# Mutating a nanobody against a DUF1508 protein

The target is a DUF1508 domain-containing protein from Bacteroidota: MGKFVITKRVNDEYQFNLKAGNGEIILTSQGYKSKSGCTNGISSVRVNSQIDSQFERKIAVNNSYYFLLKAGNGEPIGKSQMYSTKQSMEKGIDSVKENAPNAETIDETI

The starting binder is a nanobody: EVQLLESGGGLVQPGGSLRLSCAASGFIIVNYAMSWVRQAPGKGPEWVSGIEFFDGKTYYADSVKGRFTISRDNSKNTLYLQMNSLRAEDTAVYYCAKHRRGGRKGDFDYRGQGTLVTVSS

Predicted starting complex, target first:
């Protein structure tokens, strides 16, 4: 249903995006210097997305809402888009929880 | 509807400085990677600088590295390009460009009308 999609950034770092079943990007990763780092990041998202306390809910200075997903060591491993309401942000969190555990990985760098 | 409105261009002497602004509407600027692209008369577009979505990392073409600084202001939904130590070869129309989310390098889906920078003695 959902997919993790690996692409390359301008600086040749690897990045993944988690897409929901409707193709919407619901979580975007940091850049990774190696593909193995990127795939480890995907594994981390699968595990940590199932722990509600690993989602950090934030309000930006323009009163938009967004969240970070963190690994056990506190490092942010994914960032959401900005949402206009708290309710839509919470739906975004639910979407990550639903899609991340079993999403297939599509490597668009090869 | 997406709009990008560049401003701050003008005539400046070599060695001078300008600050370009790009006011964005119809989308939240920090949700996307953003770039500045320039086009000199009779030439194709040249990517100048970019800023990433996730961590706000900044990137520069070799020709401008150390002289130009890209930044953004979330509260004003605005992208900036500070241009110092300007040279004649910096003369161009400057465009701000929105990257498609999840897209590859150079995957712009919108750009503005541009603002002209002329560097001349």
């Amino acid at each position: 249903m959902g997919k993790f999609v690996i692409t390359k950034r301008v600086n040749d770092e690897y990045q993944f995006n988690l897409k929901a079943g409707n193709g919407e990007i619901i979580l975007t990763s940091q850049g990774y210097k190696s593909k193995s780092g990127c795939t480890n990041g995907i594994s981390s998202v699968r595990v940590n997305s199932q722990i509600d306390s690993q989602f950090e809910r934030k309000i930006a200075v323009n009163n938009s809402y967004y969240f970070l997903l963190k690994a056990g060591n506190g490092e942010p491993i994914g960032k959401s888009q900005m949402y206009s309401t708290k309710q839509s942000m919470e739906k975004g969190i639910d979407s990550v929880k639903e899609n991340a555990p079993n999403a297939e990985t599509i490597d668009e760098t090869i | 509807e997406v709009q990008l409105l560049e401003s701050g261009g003008g005539l400046v002497q070599p060695g001078g400085s300008l600050r370009l602004s790009c006011a964005a509407s119809g989308f939240i600027i920090v949700n996307y990677a953003m770039s500045w692209v320039r086009q000199a008369p009779g030439k194709g577009p040249e990517w100048v600088s970019g800023i990433e979505f996730f961590d706000g990392k900044t990137y520069y073409a070799d020709s401008v590295k150390g002289r130009f600084t890209i930044s953004r202001d979330n509260s004003k939904n605005t992208l900036y390009l500070q241009m110092n130590s300007l040279r004649a070869e910096d003369t161009a129309v400057y465009y701000c460009a929105k990257h498609r989310r999840g897209g590859r390098k150079g995957d712009f889906d919108y750009r503005g009308q541009g603002t002209l920078v002329t560097v001349s003695s």

The site spans target strands and loops, including charged Arg9 and Glu13 and nonpolar Val10, Ile25, Pro76 and Met82. Numbering is sequential along each chain and follows no antibody scheme. All structures and outcomes here come from computation, not experiment. Each mutant is built on, and compared with, the best design so far, called the template.

## 1. R101Q

Is R101Q bad news for binding? Yes, predicted binding suffers. In CDR3, Arg101 lies against target Ile25 and Gln81 and hydrogen-bonds to Thr28. The mutant has no reliable pose, perhaps because glutamine lacks arginine's reach.

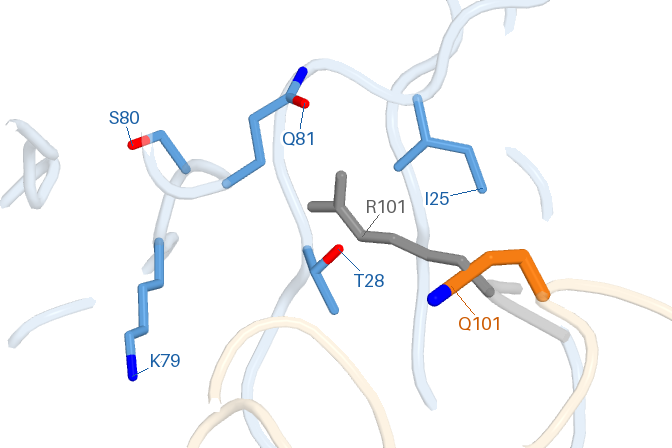
R101Q overlaid on the template's pose, with the old side chain gray, the new one orange, and target Ile25, Thr28 and Gln81 blue. In every panel, a dashed line is a polar contact in that particular model; the text follows the consensus of the predictions, so the two can differ.

## 2. F54M

Does F54M outperform the template? No, it is predicted to underperform. The CDR2 ring of Phe54 covers target Ser29, Gln30, Pro76, Gly78 and Lys79. Flexible methionine may fit this patch less well, though its placement is uncertain.

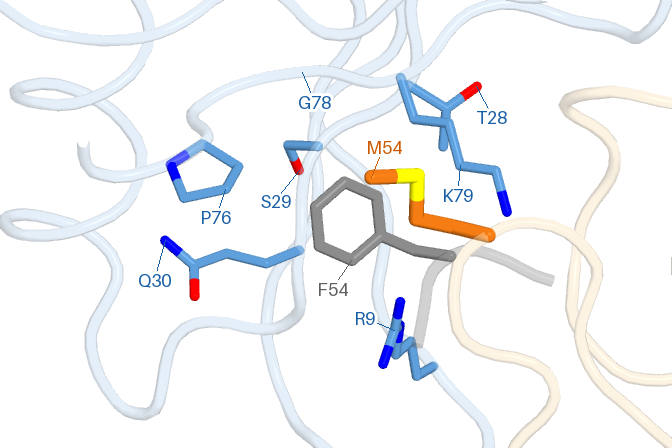
F54M beside target Gln30, Pro76 and Lys79.

## 3. G102A

Can anyone tell me whether G102A improves affinity? Predicted affinity drops. Gly102 in CDR3 only grazes target Thr7, Asn17 and Ile25, and the mutant cannot be placed confidently, so the contacts leave this loss unexplained.

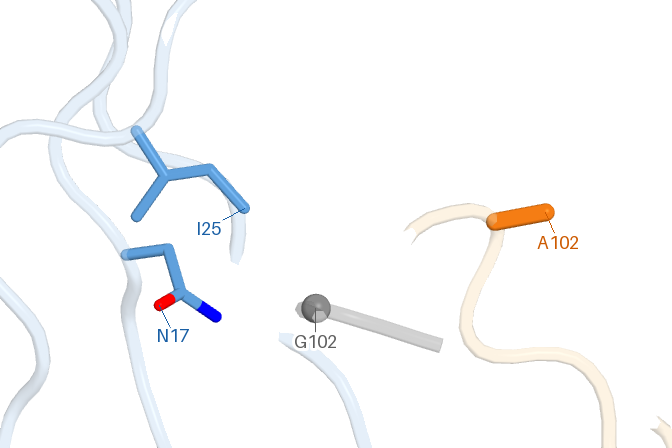
G102A overlaid on the template's pose, near target Asn17 and Ile25.

## 4. D55Q

Is binding gained or reduced with D55Q? Reduced, by prediction. Asp55 in CDR2 forms a salt bridge with target Arg9. No dependable pose emerges for the mutant, but losing a negative charge beside that arginine is a plausible cost.

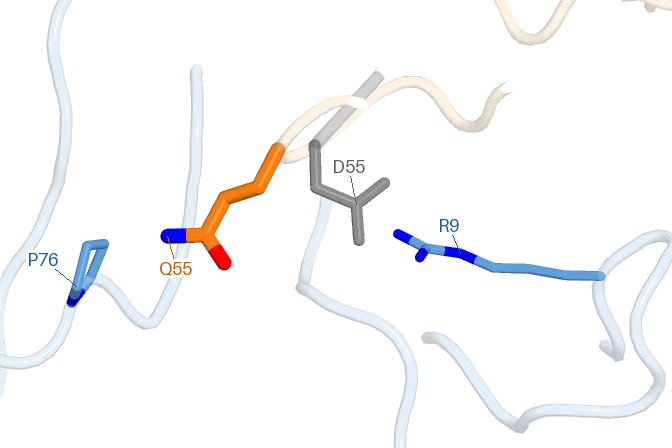
D55Q with target Arg9 and Pro76.

## 5. K105V

Does K105V spell trouble? Yes, modelled binding weakens. Lys105 in CDR3 rests against target Val10. Valine is nonpolar but may be too short to replace lysine's long chain; its own contacts are unresolved.

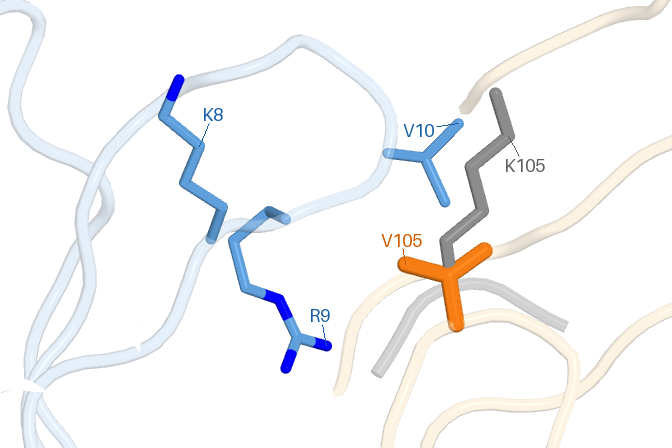
K105V near target Lys8, Arg9 and Val10.

## 6. K57H

Is it fair to say K57H beats the template? No, its predicted binding falls short. Lys57 in CDR2 makes a salt bridge with target Glu13. Shorter, mostly neutral histidine would probably lose it, although the mutant's pose is uncertain.

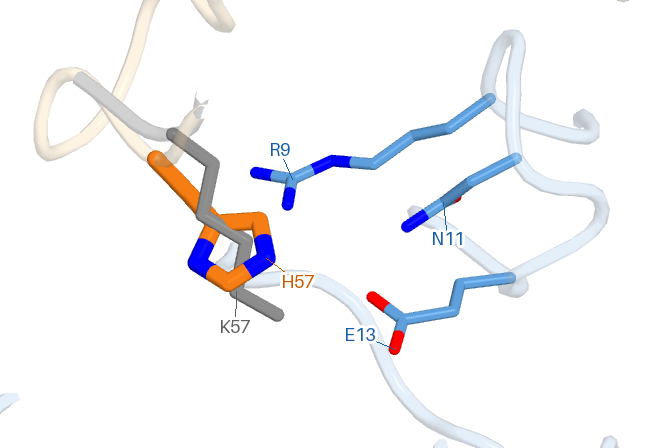
K57H with target Arg9, Asn11 and Glu13.

## 7. N31V/R104Y

Would you say N31V/R104Y improves affinity? Computed affinity drops. Asn31 in CDR1 touches target Gln81 and Met82 and hydrogen-bonds to the latter's backbone, while Arg104 in CDR3 bonds to the backbone of target Glu108. Valine's side chain cannot hydrogen-bond, but with paired mutations and no trustworthy pose, neither can be singled out.

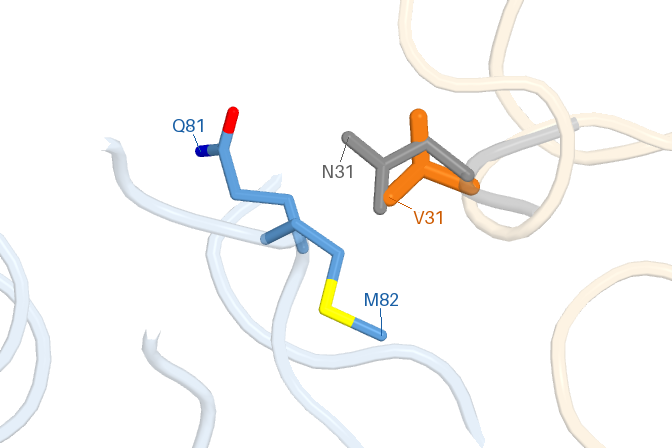
N31V overlaid on the template's pose, beside target Gln81 and Met82.

## 8. F54L

Does binding rise or fall with F54L? It is predicted to fall, and the mutant finds no settled pose. Leucine, like methionine, is hydrophobic, which suggests that the target patch around Pro76 and Gly78 prefers a broad, flat ring.

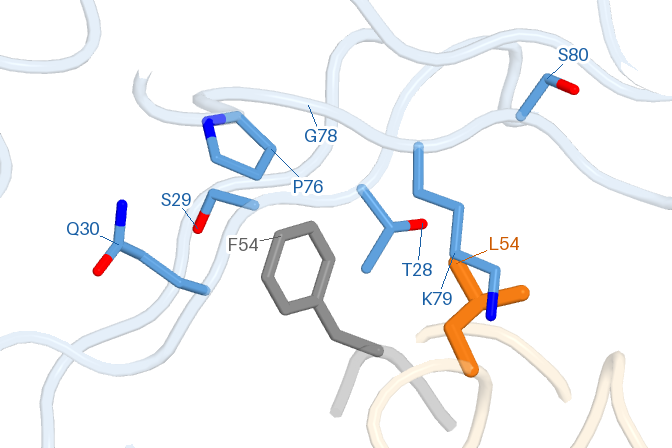
F54L overlaid on the template's pose, near target Pro76, Gly78 and Lys79.

## 9. F53Q/D55W

Frankly, is F53Q/D55W bad news? Yes, predicted binding suffers. The binder gives up both the Phe53 ring against target Thr28 and Lys79 and the Asp55 charge facing target Arg9. Either loss could matter, and the new side chains cannot be located reliably.

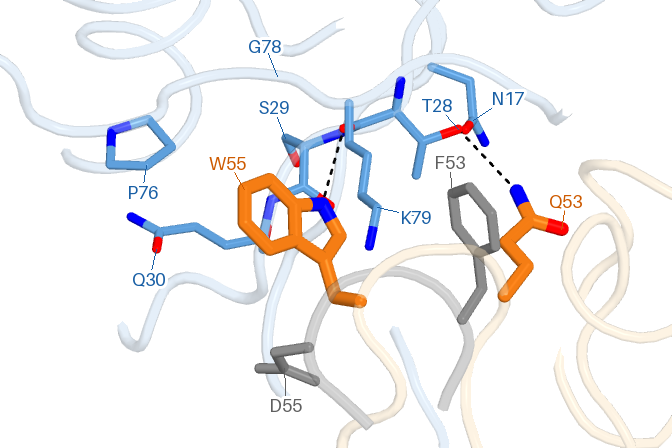
F53Q/D55W among target Thr28, Pro76 and Lys79.

## 10. G102W

Does the G102W mutant outdo the template? No, it is computed to do worse, with no convincing pose. Tryptophan and alanine both lose to Gly102, hinting that this loop needs glycine's small size or backbone freedom.

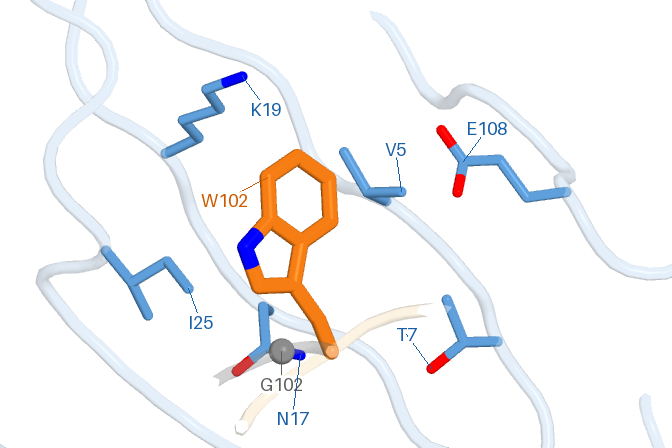
G102W near target Thr7, Asn17 and Ile25.

## 11. G106Y

Could you tell me whether G106Y improves affinity? Yes, predicted affinity improves, and this mutant becomes the template. Gly106 in CDR3 has no lasting target contact, whereas tyrosine reaches target Val10, plausibly burying nonpolar surface.

Elsewhere, binder Phe53 and Lys105 gain backbone hydrogen bonds to target Lys79 and Lys8, respectively, and Phe54 meets target Ile77. Binder Asn31 leaves target Gln81, and the Asp55 bridge to target Arg9 is lost.

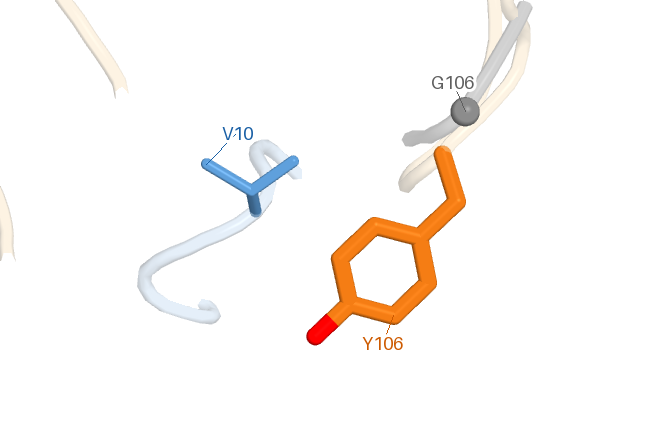
G106Y beside target Val10.

## 12. R101F

Is binding gained or reduced with R101F? Greatly reduced, the prediction says, and the pose is unreliable. Phenylalanine might pack against target Ile25 but cannot replace the hydrogen bond to target Thr28. Taken with glutamine, this suggests the position needs both length and a charged tip.

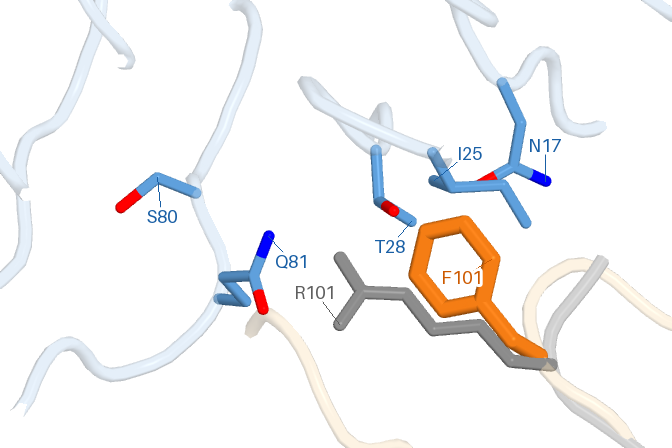
R101F overlaid on the template's pose, near target Ile25, Thr28 and Gln81.

## 13. E52D/F53Y

Is E52D/F53Y bad news for binding? No, good news: predicted binding rises, and both CDR2 mutations join the template. The shorter Asp52 keeps the salt bridge to target Arg9. Tyr53 retains the contacts with target Lys79, trades Thr28 for Met82, and hydrogen-bonds to the Ser80 backbone, presumably through its new hydroxyl.

Binder Gly102 gains backbone bonds to target Gln15 and Asn17, while binder Arg101 shifts its bond from target Thr28 to the Ile25 backbone. Neither mutation can be credited alone.

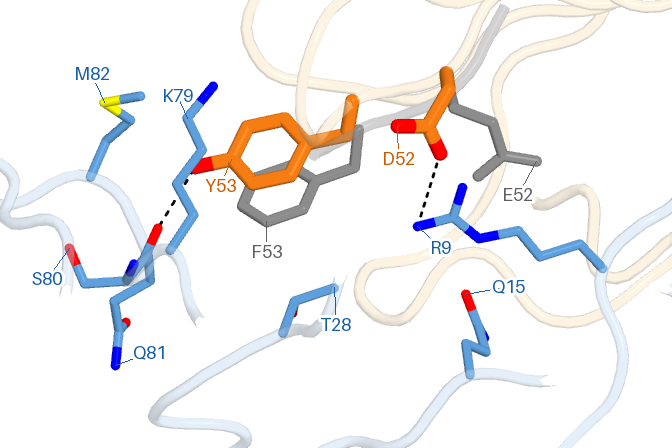
E52D/F53Y with target Arg9, Lys79, Ser80 and Met82.

## 14. Y59W/R104S

Can we say Y59W/R104S outperforms the template? No, it is predicted to do far worse. In CDR2, Trp59 lies against target Arg9, Asn11 and Glu13 but lacks tyrosine's hydrogen bond to Arg9. Ser104 merely brushes target Thr7 and Lys8, where arginine packs against Thr7 and, in this template, forms a salt bridge with Glu108. These polar losses may outweigh the added packing, but their shares are unknown.

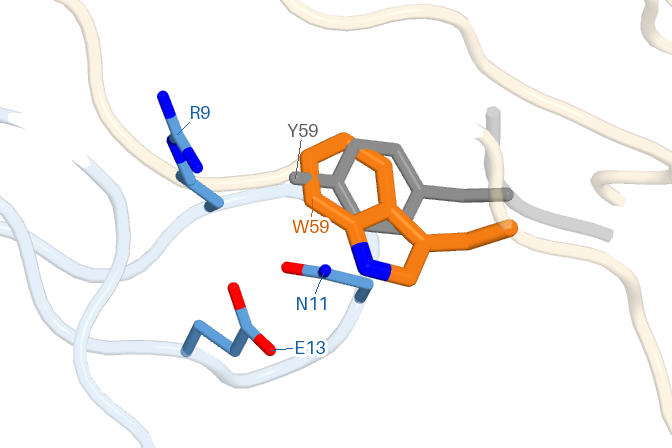
Y59W beside target Arg9, Asn11 and Glu13.

## 15. G102R

Who can tell me whether G102R improves affinity? Predicted affinity drops sharply, leaving no credible pose. Gly102 now bonds through its backbone to target Gln15 and Asn17, and a side chain probably disturbs that close approach.

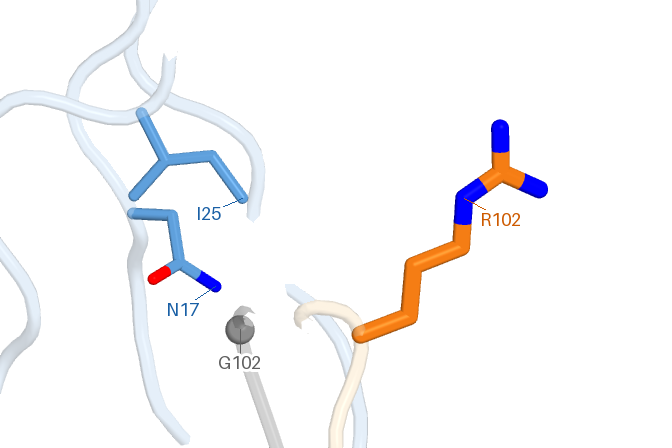
G102R overlaid on the template's pose, near target Asn17 and Ile25.

## 16. Y59S

Is binding gained or lost with Y59S? Gained, by prediction, so Ser59 enters the template. Serine still touches target Asn11 but gives up the hydrogen bond to Arg9. Binder Asp55 regains its bridge to that arginine, and His99 meets target Val10.

Against this, binder Lys57 nears the like charge of target Arg9, Gly102 loses its bond to target Gln15, and Tyr106 leaves target Val10. The smaller residue may let its neighbors settle, but the contacts give no clear explanation.

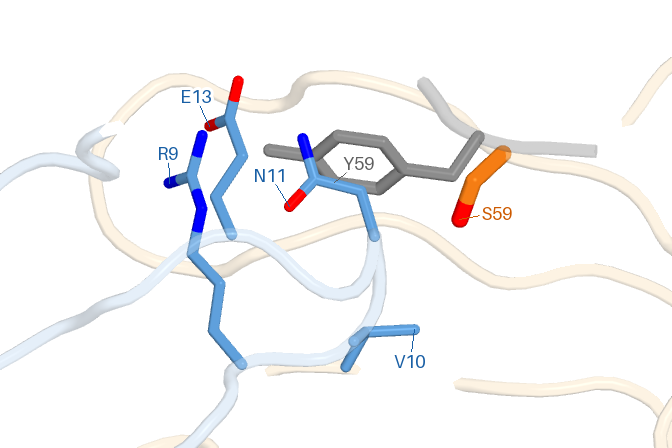
Y59S with target Arg9, Val10 and Asn11.

## 17. G103M

Does G103M hurt binding? Yes, predicted binding suffers badly. Where Gly103 in CDR3 only skims the surface, methionine presses against target Arg9 and Val10 and makes backbone bonds to Val10 and Gln15. However, binder Asp52 loses its packing and Asp55 its salt bridge with target Arg9, and Tyr53 leaves target Met82. The added bulk seems to displace more valuable CDR2 contacts.

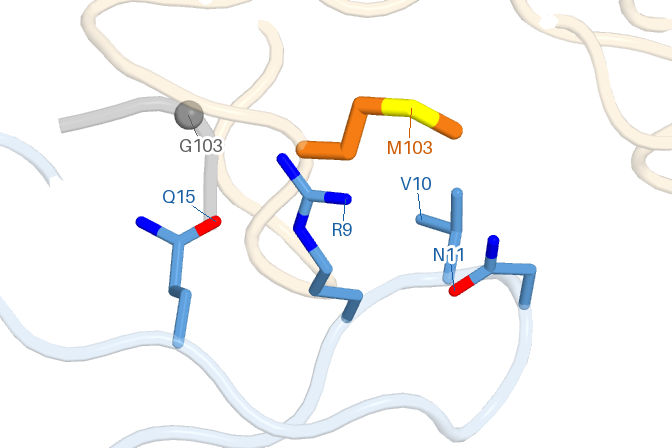
G103M among target Arg9, Val10 and Gln15.

## 18. D52E/K105R

Does D52E/K105R outperform the template? No, it is predicted to underperform. Glu52 keeps aspartate's contacts with target Arg9, Val10 and Asn11. Arg105 bonds to the target Val10 backbone but loses lysine's packing, its backbone pairing with target Lys8 and its salt bridge to Asp12. Binder Arg104 also loses its bridge to target Glu108. The losses cluster in CDR3, though either mutation could contribute.

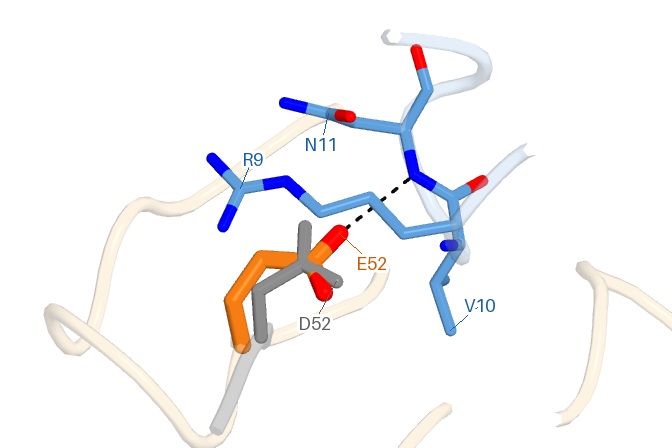
D52E beside target Arg9, Val10 and Asn11.

## The resulting design

The best design carries E52D/F53Y/Y59S/G106Y and is predicted, with a confident interface, to bind far better than the start: EVQLLESGGGLVQPGGSLRLSCAASGFIIVNYAMSWVRQAPGKGPEWVSGIDYFDGKTSYADSVKGRFTISRDNSKNTLYLQMNSLRAEDTAVYYCAKHRRGGRKYDFDYRGQGTLVTVSS

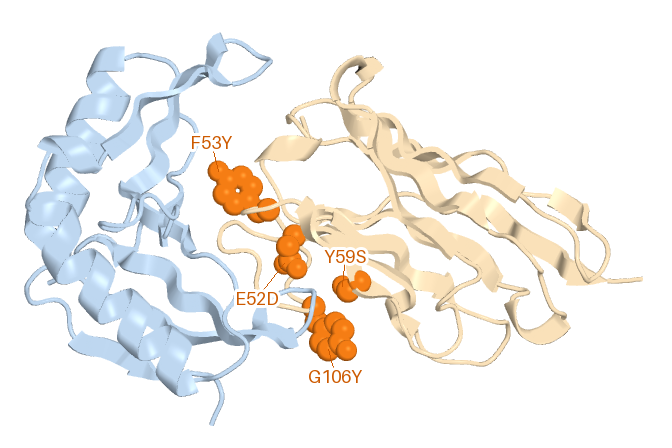
The final complex, with the target pale blue, the binder pale orange and the mutated side chains as orange spheres.

What does this target want from a binder? In CDR2, the predictions favor aspartates at 52 and 55 facing target Arg9, and aromatic rings at 53 and 54 around target Lys79, with Tyr53 also bonding to the target backbone. They prefer a small serine to tyrosine at 59.

In CDR3, they favor long, positive side chains: Arg101 against target Ile25 and Gln81, Arg104 paired with target Glu108, and Lys105 with target Asp12. Tyrosine is preferred to glycine at 106, although its direct contact does not persist. The evidence for 52, 53 and 104 comes only from paired mutations.

The predictions argue against swapping Phe54 for an aliphatic residue, removing the charge at 55, 57, 101 or 105, or adding side chains at Gly102 and Gly103, where the binder's loop appears to need room to lie close to the target.